# An antibody at the acidic helix of a bacterial Smr domain-containing protein

An aspartate projects from a helix of this bacterial Smr domain-containing protein, with other acidic residues around it and a hydrophobic patch alongside. An antibody Fv is modelled against this mixed surface.

Target sequence: MNTFDPEEPIQIPIDGVLDLHTFSPKELPALLDDYIEACLQEGIRELRIIHGKGKGILRDRVRSLLSKHTSVESWSEAPLDAGGWGATLVRLRYTGVEGK

Starting Fv: VH: EVQLLESGGGLVQPGGSLRLSCAASGFTVSSYPMSWVRQAPGKGLEWVSSIKKSPYIIYYADSVKGRFTISRDNSKNTLYLQMNSLRAEDTAVYYCARDEETSPRYPRAMAVWGQGTTVTVSS VL: QAVLTQPASLSASPGASASLTCTLRSGLSVDNFDIYWYQQKPGSPPQYLLRYYSDSDKQQGSGVPSRFSGSKDASANAGILLISGLQSEDEADYYCMIVHKLLGVFGGGTKLTVL

Modelled complex:
């Protein structure tokens, strides 16, 4: 079995689409906080968070965290063509734009 | 009580590799964003890389992207900087720092620093 | 054009005040950034001094005397570090820093001499 190399970090692109299928609920608070911060710095205000359709445990955790986050203006269930109830759309508060 | 101690610096030829270590005490490295900052002889500070509390969110300066890799080993409470394809302009004192979350926008207050470790890239 | 510009050196007398500037390049507005300040003495690592965003949104580093304070001059597009009641131990290099496009960016630093 090839062991994971702890010196090769797994990086998540900052493009507004966050796929959470492989993460545990324990990893989510730090990941969501850091991802939202990065999106705001990139000027991305609309996110799609993919959590899946299973029993809803990951979805409910994500939505609980989003409801408490001061940079989140609103969230909603994604329309069917964007993942439906397997994804959550997030709108971030406008915090100002670099270089105006 | 909170301390950072860098090690692993030394003399290396261009094209070589080194791994820097930053041993932390008094706190858990995975609980804070961490950064590497370097300073070439007689020059100013240059930010090199940061790893956020989430280990999946990592940033690099353009000058080192593709050559340097930041990581943490939580079992050893240690931050690392793997430096490959070293160049003469990488010669510097390398500091590790713990970032504090003191801003609701873009927290990057590097409030705790190590003493630094010296990397010399020379033929 | 450099993202942050600091004068290379500044001199001031003991007991006086020094005003260190950190000017953002054209196209960036100082009003949109947290300005971080660091002090570095020869042979030592940098030390965090303070962060300034606004008078209601700022943070003093642990153990940093209140004679160090931050402000902004919007007309000059600059962050300001004010050091009042200058003491000989304030002789050091001073760096400003911002986060720009997810990257840390330092100014070139100002060497403060206390004569």
């Amino acid at each position: 079995m090839n062991t994971f190399d702890p010196e090769e970090p797994i990086q998540i692109p900052i493009d507004g689409v966050l796929d959470l299928h492989t993460f545990s609920p324990k990893e989510l608070p730090a990941l969501l906080d850091d991802y939202i911060e990065a999106c705001l710095q990139e000027g991305i205000r609309e996110l799609r968070i993919i959590h899946g359709k299973g029993k809803g445990i990951l979805r409910d955790r994500v939505r609980s965290l989003l409801s408490k986050h001061t940079s989140v203006e609103s969230w909603s269930e994604a329309p069917l063509d964007a993942g439906g109830w397997g994804a959550t759309l997030v709108r971030l508060r406008y915090t100002g734009v670099e270089g105006k | 009580e909170v301390q950072l101690l860098e090690s692993g610096g030394g003399l290396v030829q261009p094209g070589g590799s080194l791994r820097l270590s930053c041993a932390a005490s008094g706190f858990t490295v995975s609980s804070y964003p961490m950064s590497w900052v370097r300073q070439a002889p007689g020059k100013g500070l240059e930010w090199v890389s940061s790893i956020k509390k989430s280990p999946y969110i990592i940033y690099y300066a353009d000058s080192v992207k593709g050559r340097f890799t930041i990581s943490r080993d939580n079992s050893k409470n240690t931050l690392y900087l793997q430096m490959n394809s070293l160049r003469a302009e990488d010669t510097a004192v390398y500091y590790c720092a713990r970032d504090e979350e003191t801003s609701p926008r873009y927290p990057r207050a590097m409030a705790v620093w190590g003493q630094g470790t010296t990397v010399t890239v020379s033929s | 054009q450099a993202v942050l510009t600091q004068p290379a050196s500044l001199s001031a007398s003991p007991g006086a005040s020094a005003s260190l500037t950190c000017t953002l390049r054209s196209g960036l507005s100082v009003d949109n950034f947290d300005i971080y300040w660091y002090q570095q003495k020869p042979g030592s690592p940098p030390q965090y001094l303070l962060r300034y965003y606004s008078d209601s949104d700022k943070q003093q580093g642990s153990g940093v005397p209140s004679r160090f304070s931050g402000s902004k001059d919007a007309s000059a597009n600059a962050g300001i570090l004010l050091i009042s009641g200058l003491q000989s131990e304030d002789e050091a290099d001073y760096y400003c820093m911002i986060v720009h496009k997810l990257l840390g960016v330092f100014g070139g630093g100002t060497k403060l001499t206390v004569l």

Every structure and outcome here comes from computation, and none from measurement. Numbering runs sequentially along each chain rather than by an antibody convention.

The aspartate is target D34. In the starting model it accepts hydrogen bonds from the backbone of heavy K53 and S54 in CDR-H2, while CDR-H3 and CDR-L3 meet the helix farther along. Each design is compared with its parent, the best design up to that point.

## CDR-H2 and CDR-L3 along the helix

The first design combines heavy S54->G and I57->A. The serine lies against target A30, L31 and D34, and the isoleucine against L31 and D34. The predicted binding outlook is strongly negative, and the parent stays. No reliable complex emerges. Trimming both side chains may remove packing and loosen the loop, but their shares cannot be separated.

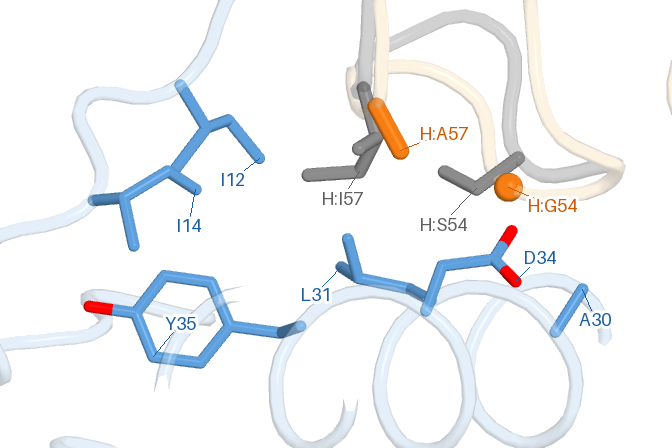
Heavy S54->G and I57->A overlaid on the parent's pose near target A30, L31 and D34, with old side chains gray, new ones orange and target residues blue. The close-ups each come from a single predicted structure, whose polar contacts are dashed; only those that persist from model to model count as bonds in the text.

Light L102->Y replaces a leucine that rests on target A38, Q41 and E42. Carrying it, the Fv is predicted to bind much like the parent, which is retained. Tyrosine keeps Q41 and E42 but leaves A38, and heavy I57 slips off target L31. Extra bulk apparently offers little at this polar end of the helix.

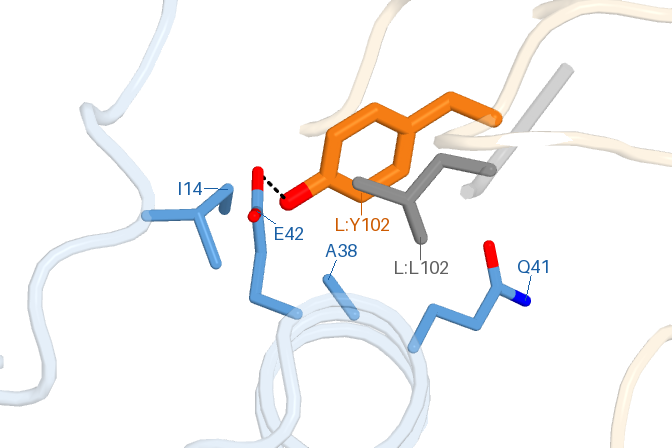
Light L102->Y beside target A38, Q41 and E42.

Heavy Y59->R alters a tyrosine that only grazes target A38. Predicted affinity stands far below the parent's, and the mutation is dropped. The Fv has no dependable placement, and so faint an original contact does not explain why. A long, charged side chain may disturb the surroundings of CDR-H2.

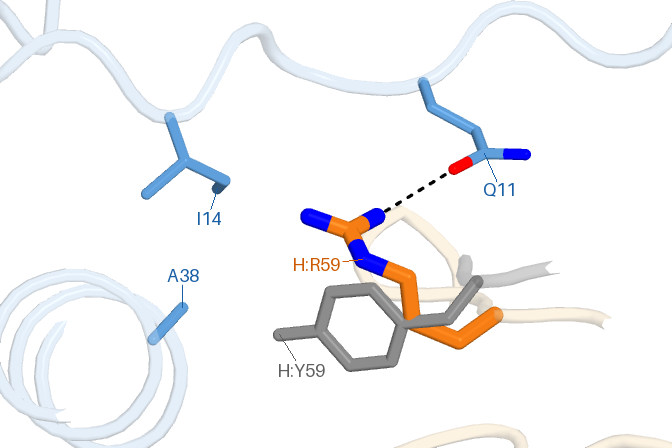
Heavy Y59->R near target Q11, I14 and A38.

Heavy Y56->L changes a tyrosine lodged among target I10, I12, F23 and E27, which hydrogen-bonds to E27 and pairs its backbone with that of I12. Relative to the parent, the mutation seems to strongly disfavor the modelled complex and is set aside. No clear binding mode remains. Leucine is hydrophobic, but presumably cannot replace a broad ring tipped with a hydroxyl.

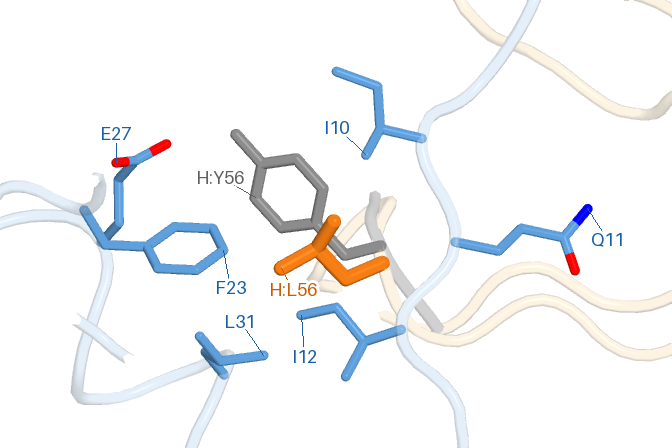
Heavy Y56->L overlaid on the parent's pose among target I10, I12, F23 and E27.

Heavy K52->F replaces a lysine that leans on target D34 and forms a salt bridge with E37. By prediction, this leaves the Fv binding far less tightly, so the parent stands. The model cannot place the variant with confidence. A plausible cause is the crowding of a rigid, nonpolar group against carboxylates that prefer water.

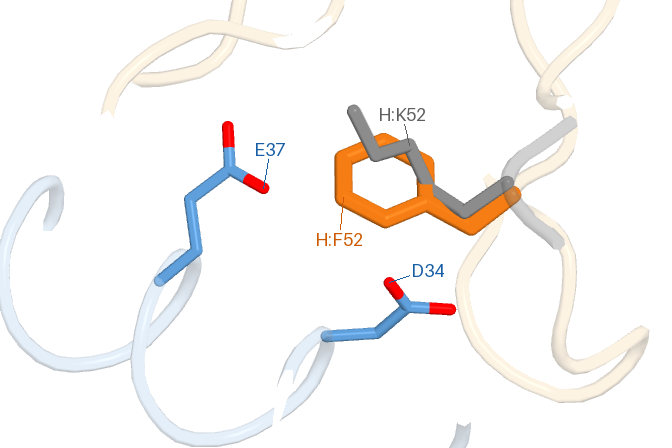
Heavy K52->F beside target D34 and E37.

Heavy K53->R changes the neighboring lysine, which engages target D34 through a backbone hydrogen bond. The computed binding outlook is positive, and this design becomes the parent. Arginine preserves that bond, settles against target A30 and forms a salt bridge with D33. Its longer reach and broad guanidinium group probably recruit an acid that lysine leaves unused.

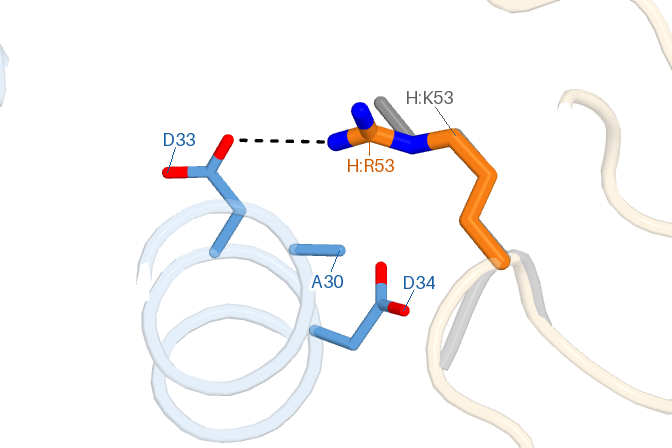
Heavy K53->R with target A30, D33 and D34.

## The hydrophobic patch and its edge

Heavy Y56->K comes paired with light L102->E. The tyrosine contacts target I10, I12, F23 and E27, while the leucine meets A38, Q41 and E42. Carrying both mutations, the Fv is expected to be a much weaker binder, and neither is kept. Its position on the target is uncertain. Either a charge in the hydrophobic patch or an acid beside target E42 could be responsible.

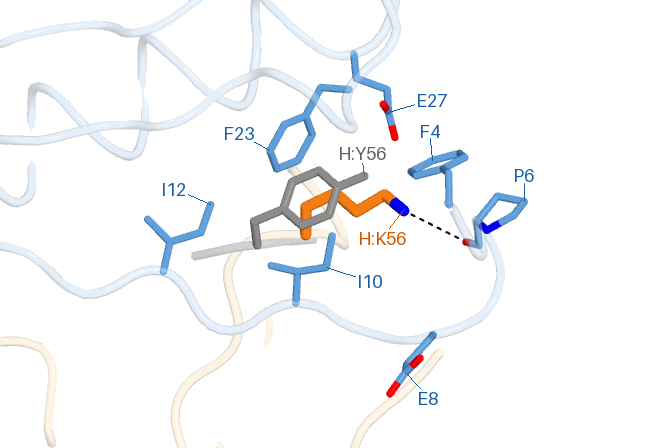
Heavy Y56->K with target I10, I12, F23 and E27.

Heavy S54->R replaces the serine nestled against target A30, L31 and D34. Modelled affinity falls far below that of the parent, which stays. No convincing complex forms. Although the helix is acidic, arginine probably lacks room where the loop's backbone approaches D34 so closely.

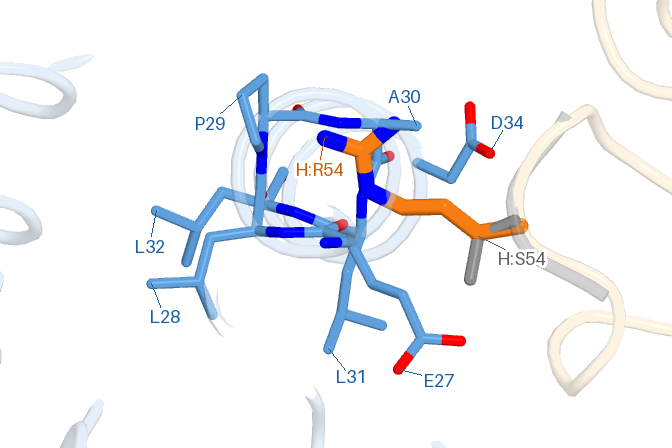
Heavy S54->R overlaid on the parent's pose near target E27, A30, L31 and D34.

## The helix around target Q41

Heavy Y106->L changes a CDR-H3 tyrosine that rests on target Q41. Relative to the parent, it seems to leave predicted complex formation unaffected and is not carried forward. Leucine touches both E37 and Q41, suggesting that this contact does not require an aromatic ring.

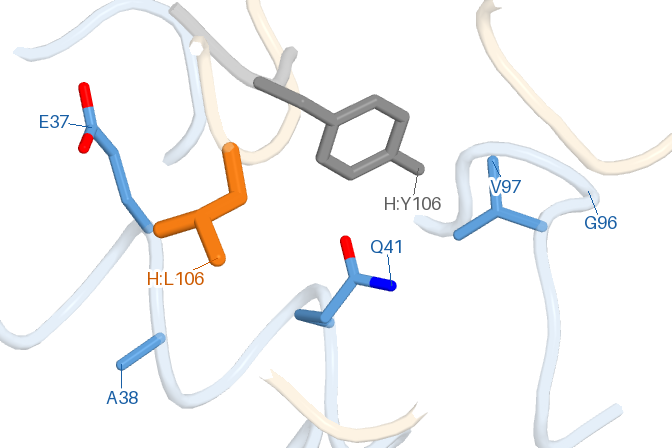
Heavy Y106->L near target E37, A38 and Q41.

Light L102->N revisits the leucine lying on target A38, Q41 and E42. In the prediction, it leaves the Fv binding far more tightly, and the design becomes the parent. Asparagine stays against A38 and Q41 while hydrogen-bonding to E42 and the backbone of A38. The backbones of light N102 and K101 also bond to target Q41. A compact amide, both donor and acceptor, likely satisfies polar groups that leucine and tyrosine merely cover.

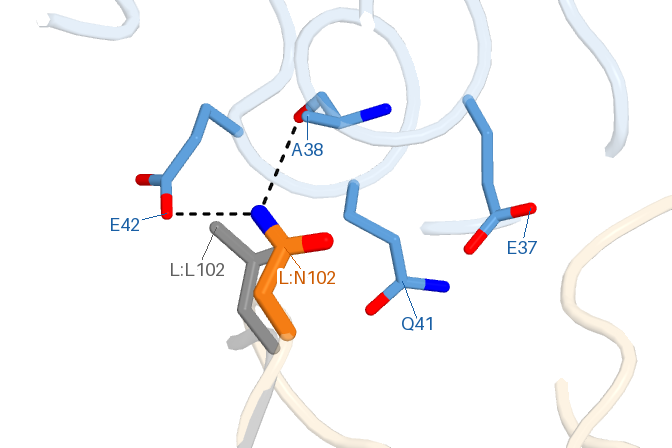
Light L102->N among target E37, A38, Q41 and E42.

## The flanks of CDR-H2, and CDR-L1

Heavy K52->V and Y59->F change the lysine on target D34 and E37 and the tyrosine that brushes A38. The predicted binding outlook is strongly negative, and both are discarded. Valine still touches D34 but cannot pair with E37, phenylalanine skims I14 and A38, and heavy R53 loses its salt bridge to target D33. A branched, nonpolar residue may shift the loop, although the pairing prevents blaming valine alone.

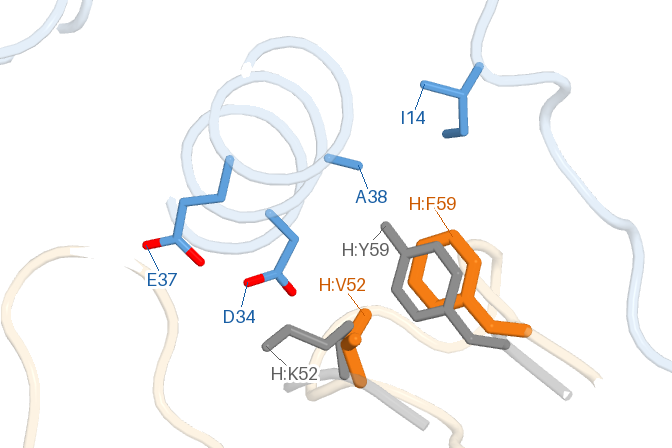
Heavy K52->V and Y59->F with target I14, D34, E37 and A38.

Heavy P55->S replaces a proline in glancing contact with target I10. Carrying it, the Fv is predicted to be a weaker binder, so proline stays. Serine touches I10 just as lightly. Heavy S54 trades packing against target D34 for a hydrogen bond, and heavy I57 reaches target I14. These contacts do not explain the decline; proline may help by holding the turn in shape.

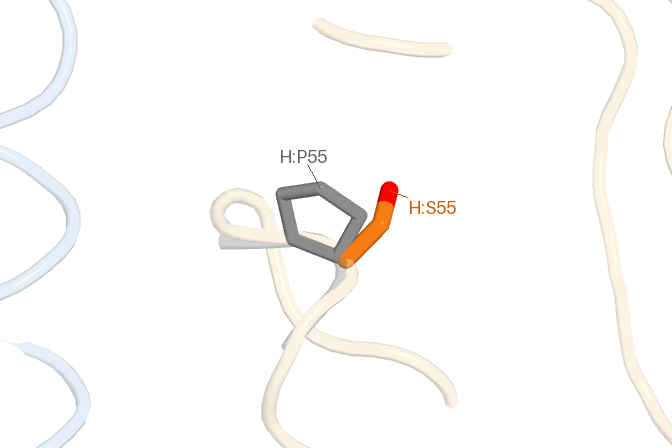
Heavy P55->S, with no target residue near enough to be drawn.

Heavy K52->G comes with light D34->N. The lysine lies on target D34 and pairs with E37, whereas the light-chain aspartate has no stable target contact. Computed affinity stands above the parent's, and both mutations are carried forward.

Glycine scarcely meets target D34, and light N34 grazes target V97. Heavy S54 and I57 gain packing on target A30 and L31 respectively, and the backbone of heavy I58 bonds to target Q11. Heavy Y106 and light K101 lose their contacts with target Q41. Glycine may let CDR-H2 settle closer, and removing a light-chain charge may ease repulsion from the acidic target. Neither effect is isolated, but the salt bridge to E37 appears dispensable in this combination.

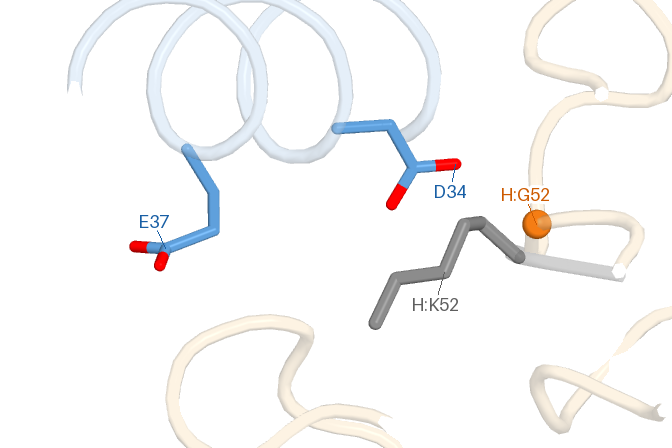
Heavy K52->G beside target D34 and E37.

Heavy P55->W and light N34->I alter a proline that now skims target P9 and I10, and an asparagine that brushes V97. Relative to the parent, the pair seems to disfavor the modelled complex and is not kept. Tryptophan presses on I10 and heavy R19 gains a salt bridge to target E7, while the isoleucine makes no lasting contact. The added contacts do not account for the result, which may reflect lost proline rigidity, lost polarity in CDR-L1, or both.

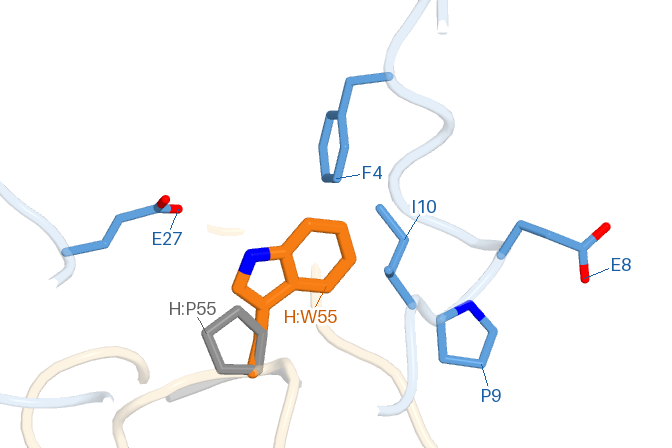
Heavy P55->W near target F4, E8, P9 and I10.

Heavy Y59->L replaces a tyrosine at the fringe of target I14 and A38. It is expected to leave the Fv binding about as tightly, and the parent is retained. Leucine makes no steady contact with the target. The ring therefore seems optional, and arginine's earlier effect more likely comes from what it introduces.

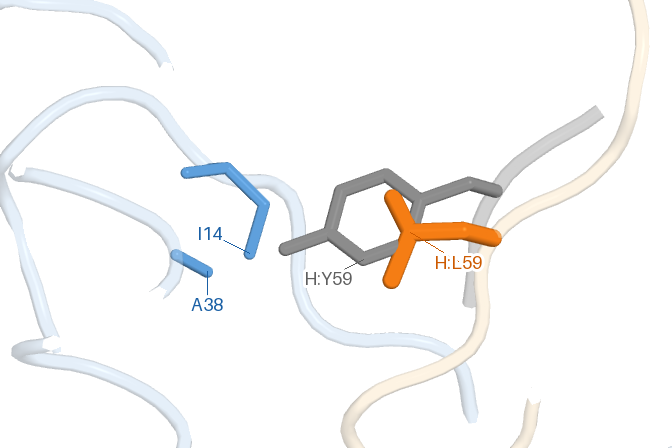
Heavy Y59->L near target I14 and A38.

## The interface as a whole

The best design carries heavy K52->G and K53->R with light D34->N and L102->N, and is predicted to bind far better than the start.

Final Fv: VH: EVQLLESGGGLVQPGGSLRLSCAASGFTVSSYPMSWVRQAPGKGLEWVSSIGRSPYIIYYADSVKGRFTISRDNSKNTLYLQMNSLRAEDTAVYYCARDEETSPRYPRAMAVWGQGTTVTVSS VL: QAVLTQPASLSASPGASASLTCTLRSGLSVDNFNIYWYQQKPGSPPQYLLRYYSDSDKQQGSGVPSRFSGSKDASANAGILLISGLQSEDEADYYCMIVHKNLGVFGGGTKLTVL

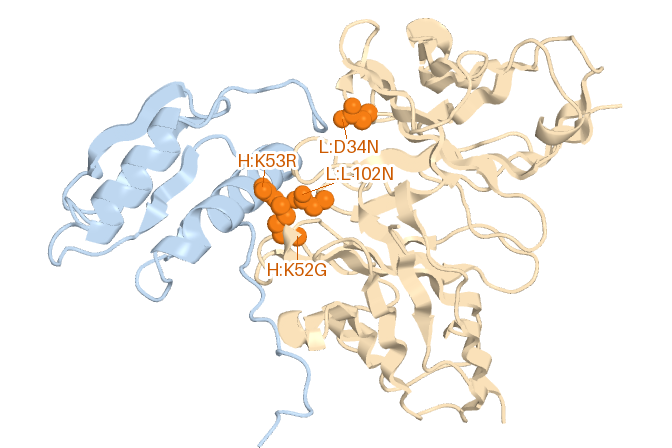
The final complex, with the target pale blue, the Fv pale orange and side chains that differ from the start as orange spheres.

In this confidently modelled complex, CDR-H2 spans the helix and the hydrophobic patch. Light N32, F33, H100 and K101 also gather around target E98, though no design tests those positions.

The predictions favor arginine at heavy 53 to pair with target D33, a small serine at heavy 54 with its backbone on target D34, and tyrosine at heavy 56 to fill the patch and reach E27. Heavy I57 and I58 supply hydrophobic packing, and proline is preferred at heavy 55. At the helix's far end, the predictions favor a short, neutral amide at light 102. Glycine at heavy 52 and asparagine at light 34 are favored as a pair, while heavy 59 and 106 tolerate leucine.

They argue against arginine at heavy 54 or 59, against giving up the ring at heavy 56, and against hydrophobic bulk at heavy 52. Acidic as this target is, positive charge appears to help only where it can reach a carboxylate without disturbing the fit of the loop.